Q: An arginine stands out among the hydrophobic side chains of a helical site on the exodeoxyribonuclease VII small subunit from Porphyromonas.

The target sequence is: MNNQDTDIELTYDEAVAETEAILNELESQQLPIDQILAKSKRVVALIAHCRKEISKVSDEVDNILSELKQNESKTNSQEQ

The starting minibinder is: SPSKKEVKELLKELQDLIKRAERLFDSFFEQIEERIAEIISSAEEEDEEEEIEEDIEGLISLLKEILKKQKSYLKQFKKLFKKLLQ

How do they fit together?

A: Two binder helices lie along the target, and that arginine, Arg51, forms salt bridges with binder Glu22 and Asp26. All structures and binding outcomes here come from a model rather than from measurement.

Q: What do the binder swaps I18M, in helix 1, and I52F, in helix 2, do?

A: Together they are predicted to be harmful. Met18 keeps the contacts with target Ile54, Val57 and Ser58, and Phe52 leans more fully on target Ile33. Elsewhere, packing against target Leu37 and Lys41 thins. Neither swap can be blamed alone, and both are dropped.

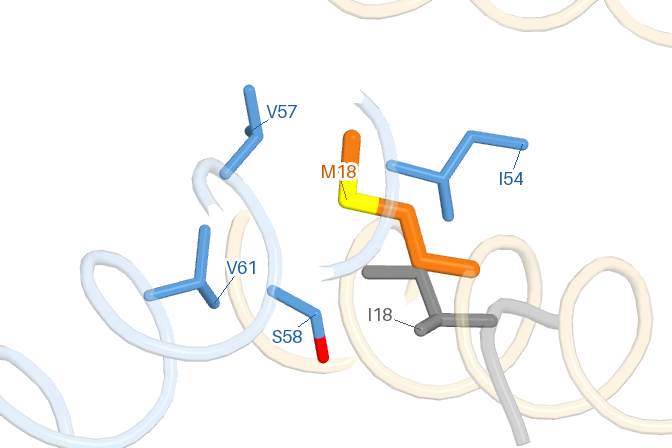
Binder swap I18M near target Ile54, Val57, Ser58 and Val61, with the old side chain gray, the new one orange and target residues blue. In every panel, a dashed line is a polar contact in that particular model; only those that persist from model to model count as bonds in the text.

Q: What about L11A with L67H?

A: That is a predicted gain, and it becomes the best design so far. On helix 1, the small Ala11 gives up target Val61 and Ile64 but keeps Leu65. On helix 2, His67 retains target Thr19, Glu20 and Leu23 and adds Val16. Histidine may suit that partly polar patch, though the pair shares the credit.

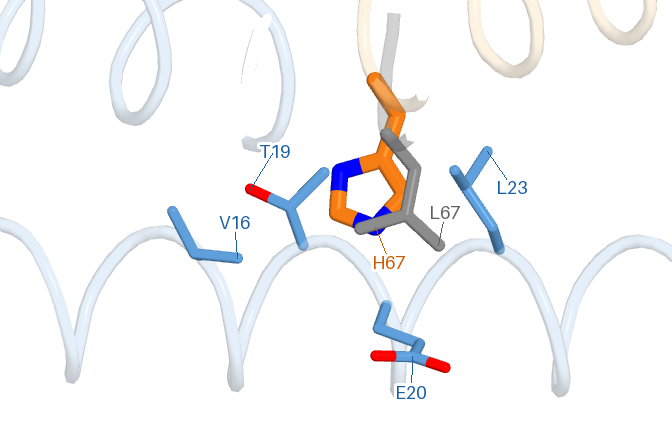
L67H beside target Val16, Thr19, Glu20 and Leu23.

Q: And I32V, in helix 1?

A: It is predicted to be tolerated, without benefit, so Ile32 stays. Both side chains rest against target Val44, suggesting that a slightly smaller hydrophobic group suffices.

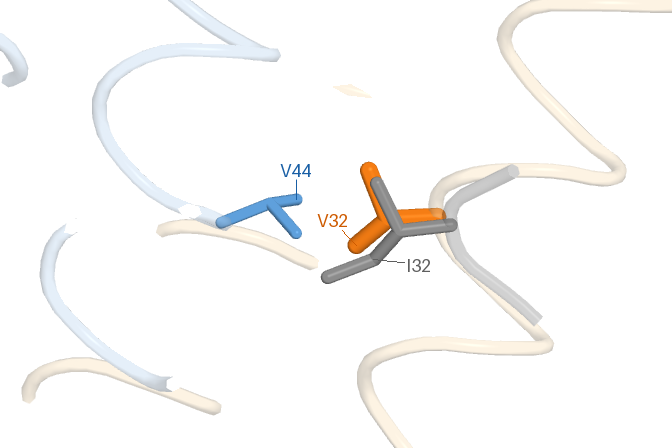
I32V beside target Val44.

Q: How does K4T with H67F fare?

A: Predicted binding is about the same, and neither is kept. Thr4, near the binder's N-terminus, only grazes target Leu68, where lysine lay against it. Phe67 covers the same target residues as histidine.

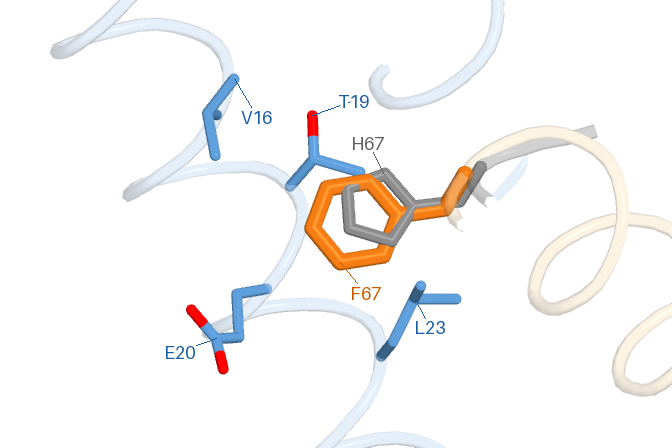
H67F facing target Val16, Thr19, Glu20 and Leu23.

Q: What happens with D26N and I36L, both in helix 1?

A: They are predicted to be harmless but no improvement, and are set aside. Asn26 replaces the salt bridge to target Arg51 with a hydrogen bond, while binder Leu36 still meets target Leu37 and Lys41. A negative charge at position 26 appears optional.

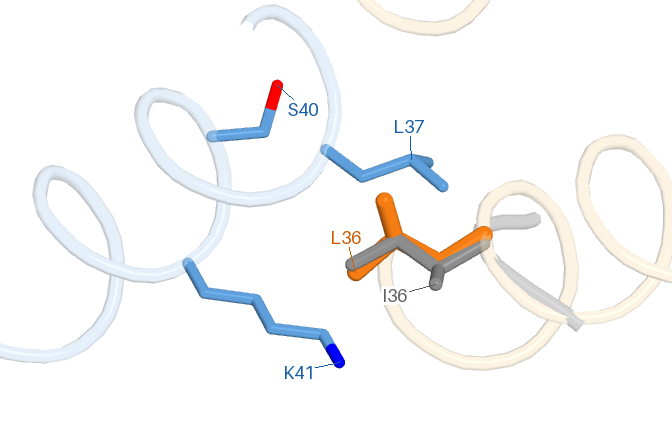
Binder I36L near target Leu37, Ser40 and Lys41.

Q: And Q70K, in helix 2?

A: This design is far less likely to bind, by the model, and is discarded. Gln70 sits against target Val16, but the lysine variant cannot be placed reliably, so its contacts are unknown. One plausible cause is the cost of burying a charge in largely hydrophobic surroundings.

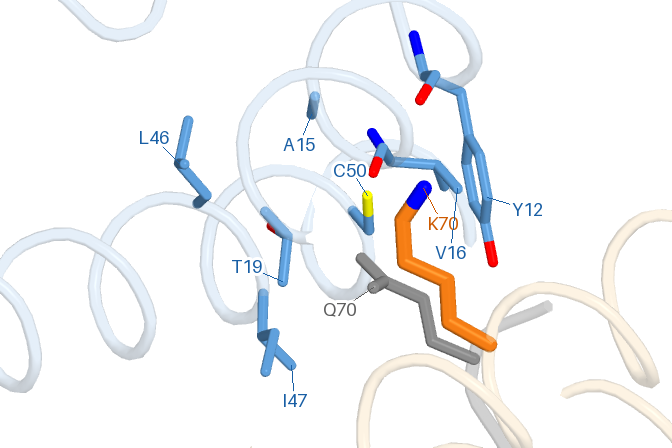
Q70K laid onto the earlier design's pose, near target Tyr12, Val16, Thr19, Ile47 and Cys50.

Q: What does E22N with H67F give?

A: The result is expected to be a stronger binder and is now the best design so far. Glu22 by this stage only lies against target Arg51, whereas Asn22 also hydrogen-bonds to it. Phe67 keeps histidine's contacts. Since H67F brings no gain alongside K4T, the shorter, neutral amide at position 22 seems the likelier cause.

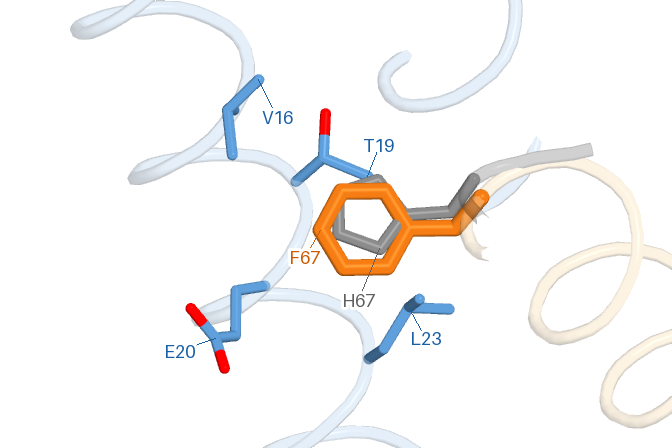
H67F among target Val16, Thr19, Glu20 and Leu23.

Q: How about V7I with A11F, early in helix 1?

A: The prediction hardly moves, so neither carries forward. Phe11 reaches target Val61 and Ile64 as well as Leu65, while Ile7 loses valine's hold on target Leu68. The effects might cancel, or both might be small.

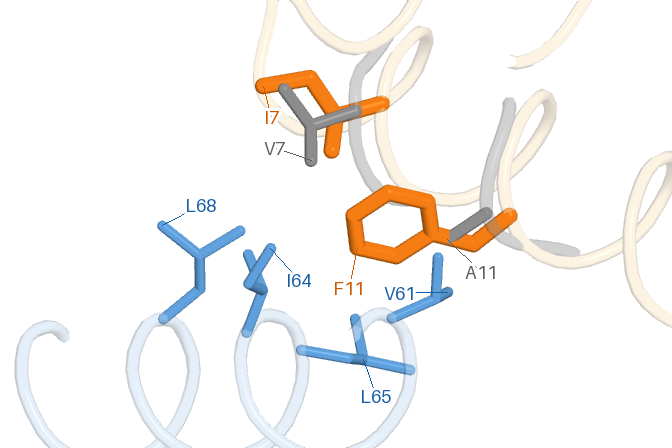
A11F and V7I beside target Val61, Ile64, Leu65 and Leu68.

Q: What does I32K do?

A: It is predicted to be severely damaging, and Ile32 remains. Lysine leaves target Val44 and finds no stable partner. Binder Asn22 also loses its hydrogen bond to target Arg51, and binder Phe29 its contact there. Added contacts on helix 2 apparently cannot compensate. With valine tolerated, this position seems to need hydrophobic character.

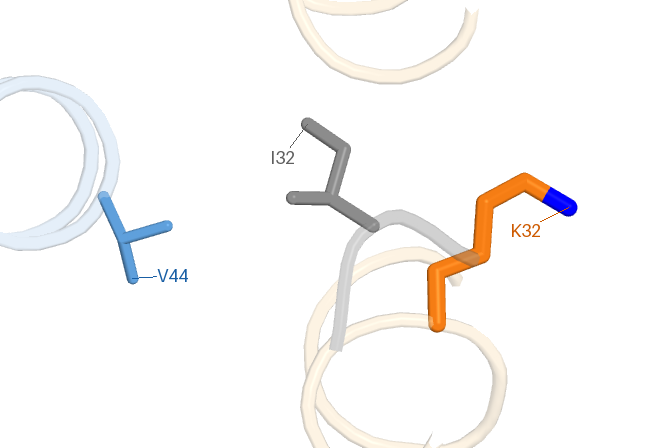
I32K next to target Val44.

Q: And I66L, in helix 2?

A: The model finds it neutral, and it is not adopted. Either isomer touches target Ile47, so the branching seems unimportant, even though binder Val7 slips off target Leu68.

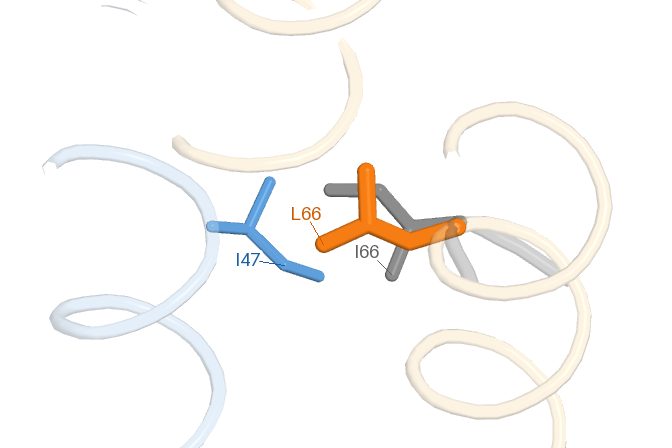
I66L beside target Ile47.

Q: What comes of L14W with K71Y?

A: There is no clear predicted change, and both are left behind. Leu14 only brushes target Val61, while Trp14 spreads over Val57, Ser58 and Val61 and hydrogen-bonds to Ser58. However, binder Ile18 loses target Ile54 and Ser58, and Tyr71 loses lysine's contact with target Val16. The large ring may simply displace its neighbors.

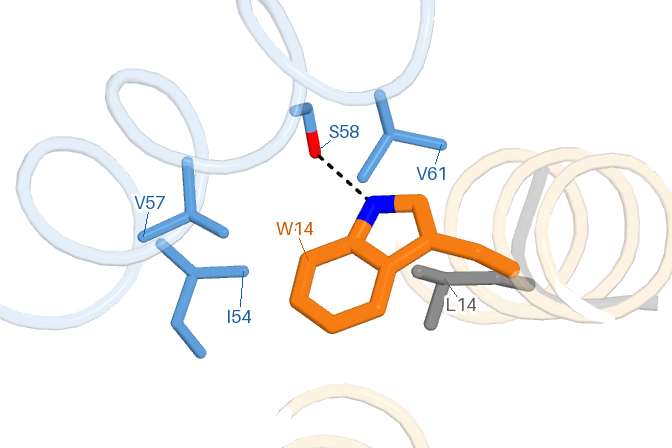
L14W near target Ile54, Val57, Ser58 and Val61.

Q: How do K8I and L63M do together?

A: They bring a predicted loss and are rejected. On helix 1, Ile8 adds target Leu65 but forfeits the salt bridge to target Glu72. On helix 2, Met63 keeps target Leu23, Ser40 and Val43, yet nearby binder Leu59 and Ile66 lose their contacts. This design alone cannot separate the swaps.

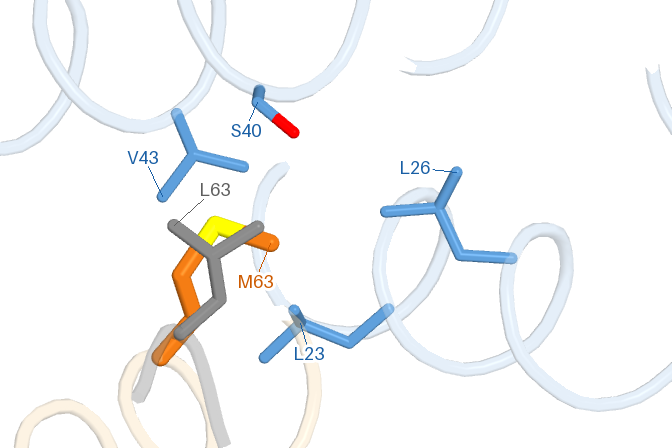
L63M among target Leu23, Leu26, Ser40 and Val43.

Q: What about I66L paired with L80K?

A: The pair is predicted to be tolerated, leaving the best design so far unchanged. Leu66 again meets target Ile47. Position 80, late in helix 2, has no lasting target contact with either side chain, which may be why it accepts a charge.

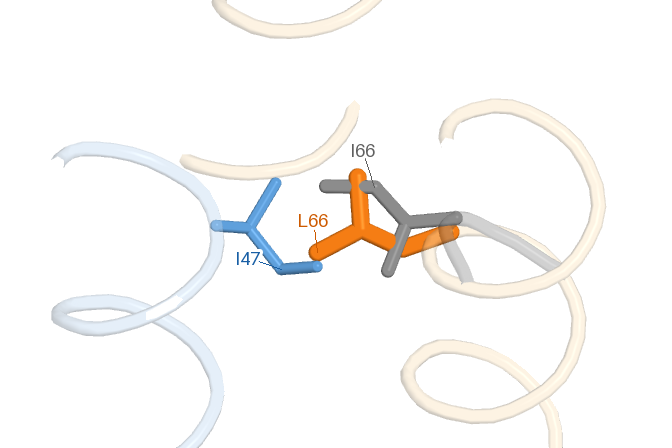
I66L facing target Ile47.

Q: And L63M by itself?

A: This is expected to be a weaker binder, so Leu63 stays. Methionine reaches the same target residues, but binder Leu59 again loses target Ser40, and binder Val7 loses target Leu68. Branched leucine may fit better than a longer, flexible chain. This swap could account for the loss seen with K8I.

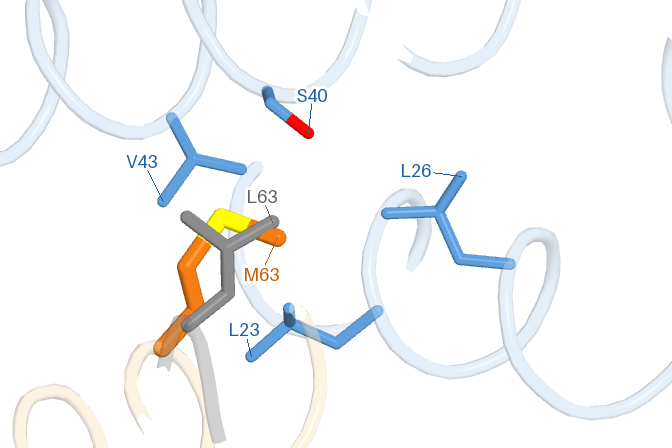
L63M beside target Leu23, Leu26, Ser40 and Val43.

Q: What does the charge reversal K8E do?

A: It is predicted to be harmless, with no gain to keep. Glu8 trades target Leu68 and the Glu72 salt bridge for contact with target Leu65. Binder Lys4 takes over the bridge, which may cushion the change.

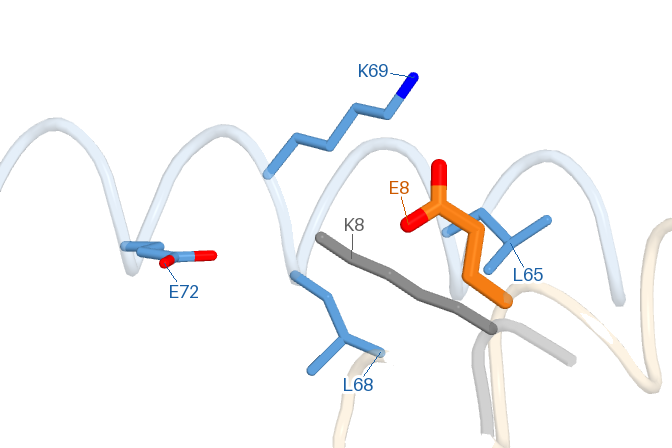
K8E near target Leu65, Leu68, Lys69 and Glu72.

Q: How about L59V and Y73Q, both in helix 2?

A: The design is about as likely to bind, by the model, and is not retained. The shorter Val59 scarcely reaches target Ser40. Gln73 exchanges tyrosine's packing against target Ile54 for a hydrogen bond to target Arg51, and binder Gln70 gains one to target Tyr12. New polar contacts may offset the lost packing.

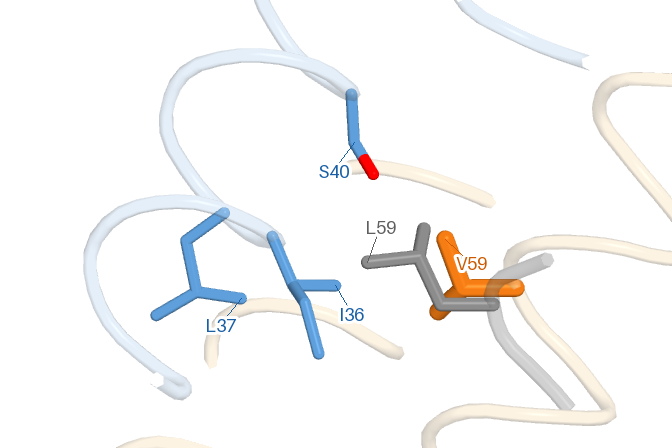
L59V beside target Ile36, Leu37 and Ser40.

Q: What happens with F67H?

A: Restoring histidine is predicted to be advantageous, making this the best design so far. Both rings touch target Val16, Thr19, Glu20 and Leu23. Binder Lys71 gains a salt bridge to target Glu20, and Asn22 a backbone hydrogen bond with target Arg51, though binder Leu63 loses target Leu23. A polar ring may sit better beside Glu20, but the neutral K4T and H67F result suggests that the preference depends on context.

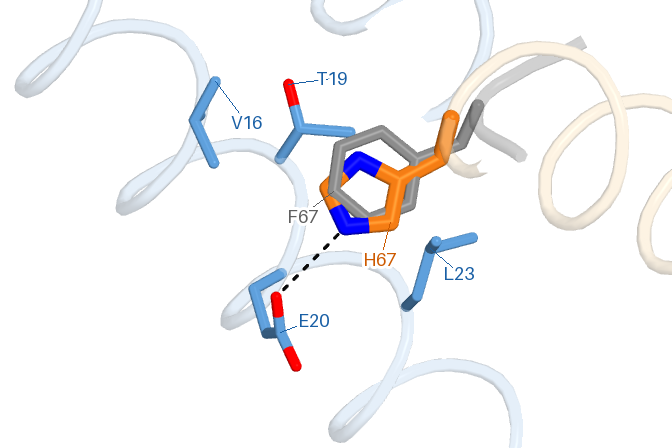
F67H facing target Val16, Thr19, Glu20 and Leu23.

Q: And K4T alone?

A: Modelled binding stays about level, so Lys4 remains. Threonine also touches target Leu68 here, and this position at the edge of the interface seems undemanding.

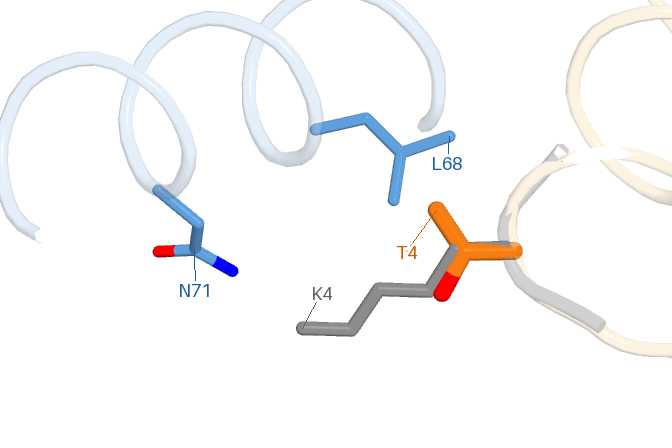
K4T near target Leu68 and Asn71.

Q: What does I18A do?

A: It causes a large predicted loss and is dropped. Ile18 nestles against target Ile54 and Ser58, whereas alanine barely reaches Ser58. Binder Asn22 loses its backbone hydrogen bond with target Arg51, and Phe29 its packing there. Removing so much side chain probably leaves a gap and loosens helix 1.

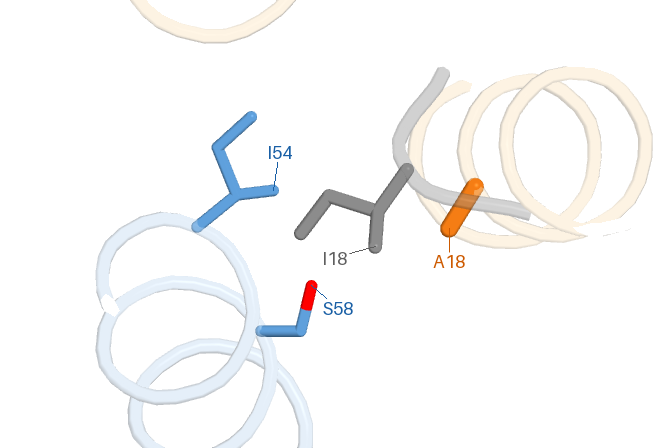
I18A beside target Ile54 and Ser58.

Q: Which design is best overall?

A: The one carrying L11A, E22N and L67H, which is expected to be a far stronger binder than the start and has a confidently predicted interface. It differs from the earlier L11A and L67H design only by E22N, which supports a real role for that swap in the predicted gain.

Its sequence is: SPSKKEVKELAKELQDLIKRANRLFDSFFEQIEERIAEIISSAEEEDEEEEIEEDIEGLISLLKEIHKKQKSYLKQFKKLFKKLLQ

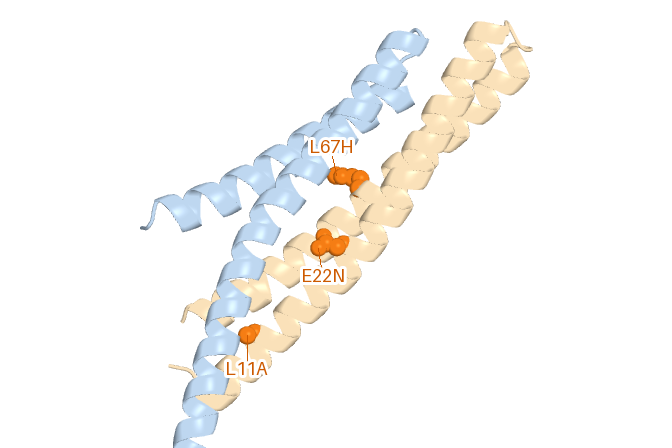
The final complex, with the target pale blue, the binder pale orange and side chains that differ from the start as orange spheres.

Q: What does this target want from a binder?

A: The predictions favor a hydrophobic seam with polar partners beside it. On the binder, that means a substantial side chain like Ile18 against target Ile54, isoleucine or valine at 32 against target Val44, and leucine at 63 against target Val43. Binder Phe25, Phe29 and Phe77 also line the seam, though no swap tests them. For polar partners, the model favors Asn22 at target Arg51, aspartate or asparagine at 26, and, in this context, His67 near target Glu20.

Binder positions 4, 8, 66 and 80 look permissive, and extra bulk at 11 or 14 shows no benefit in the pairs tried. The predictions argue against methionine at 63 and, most strongly, against lysine at 32 or 70 and alanine at 18.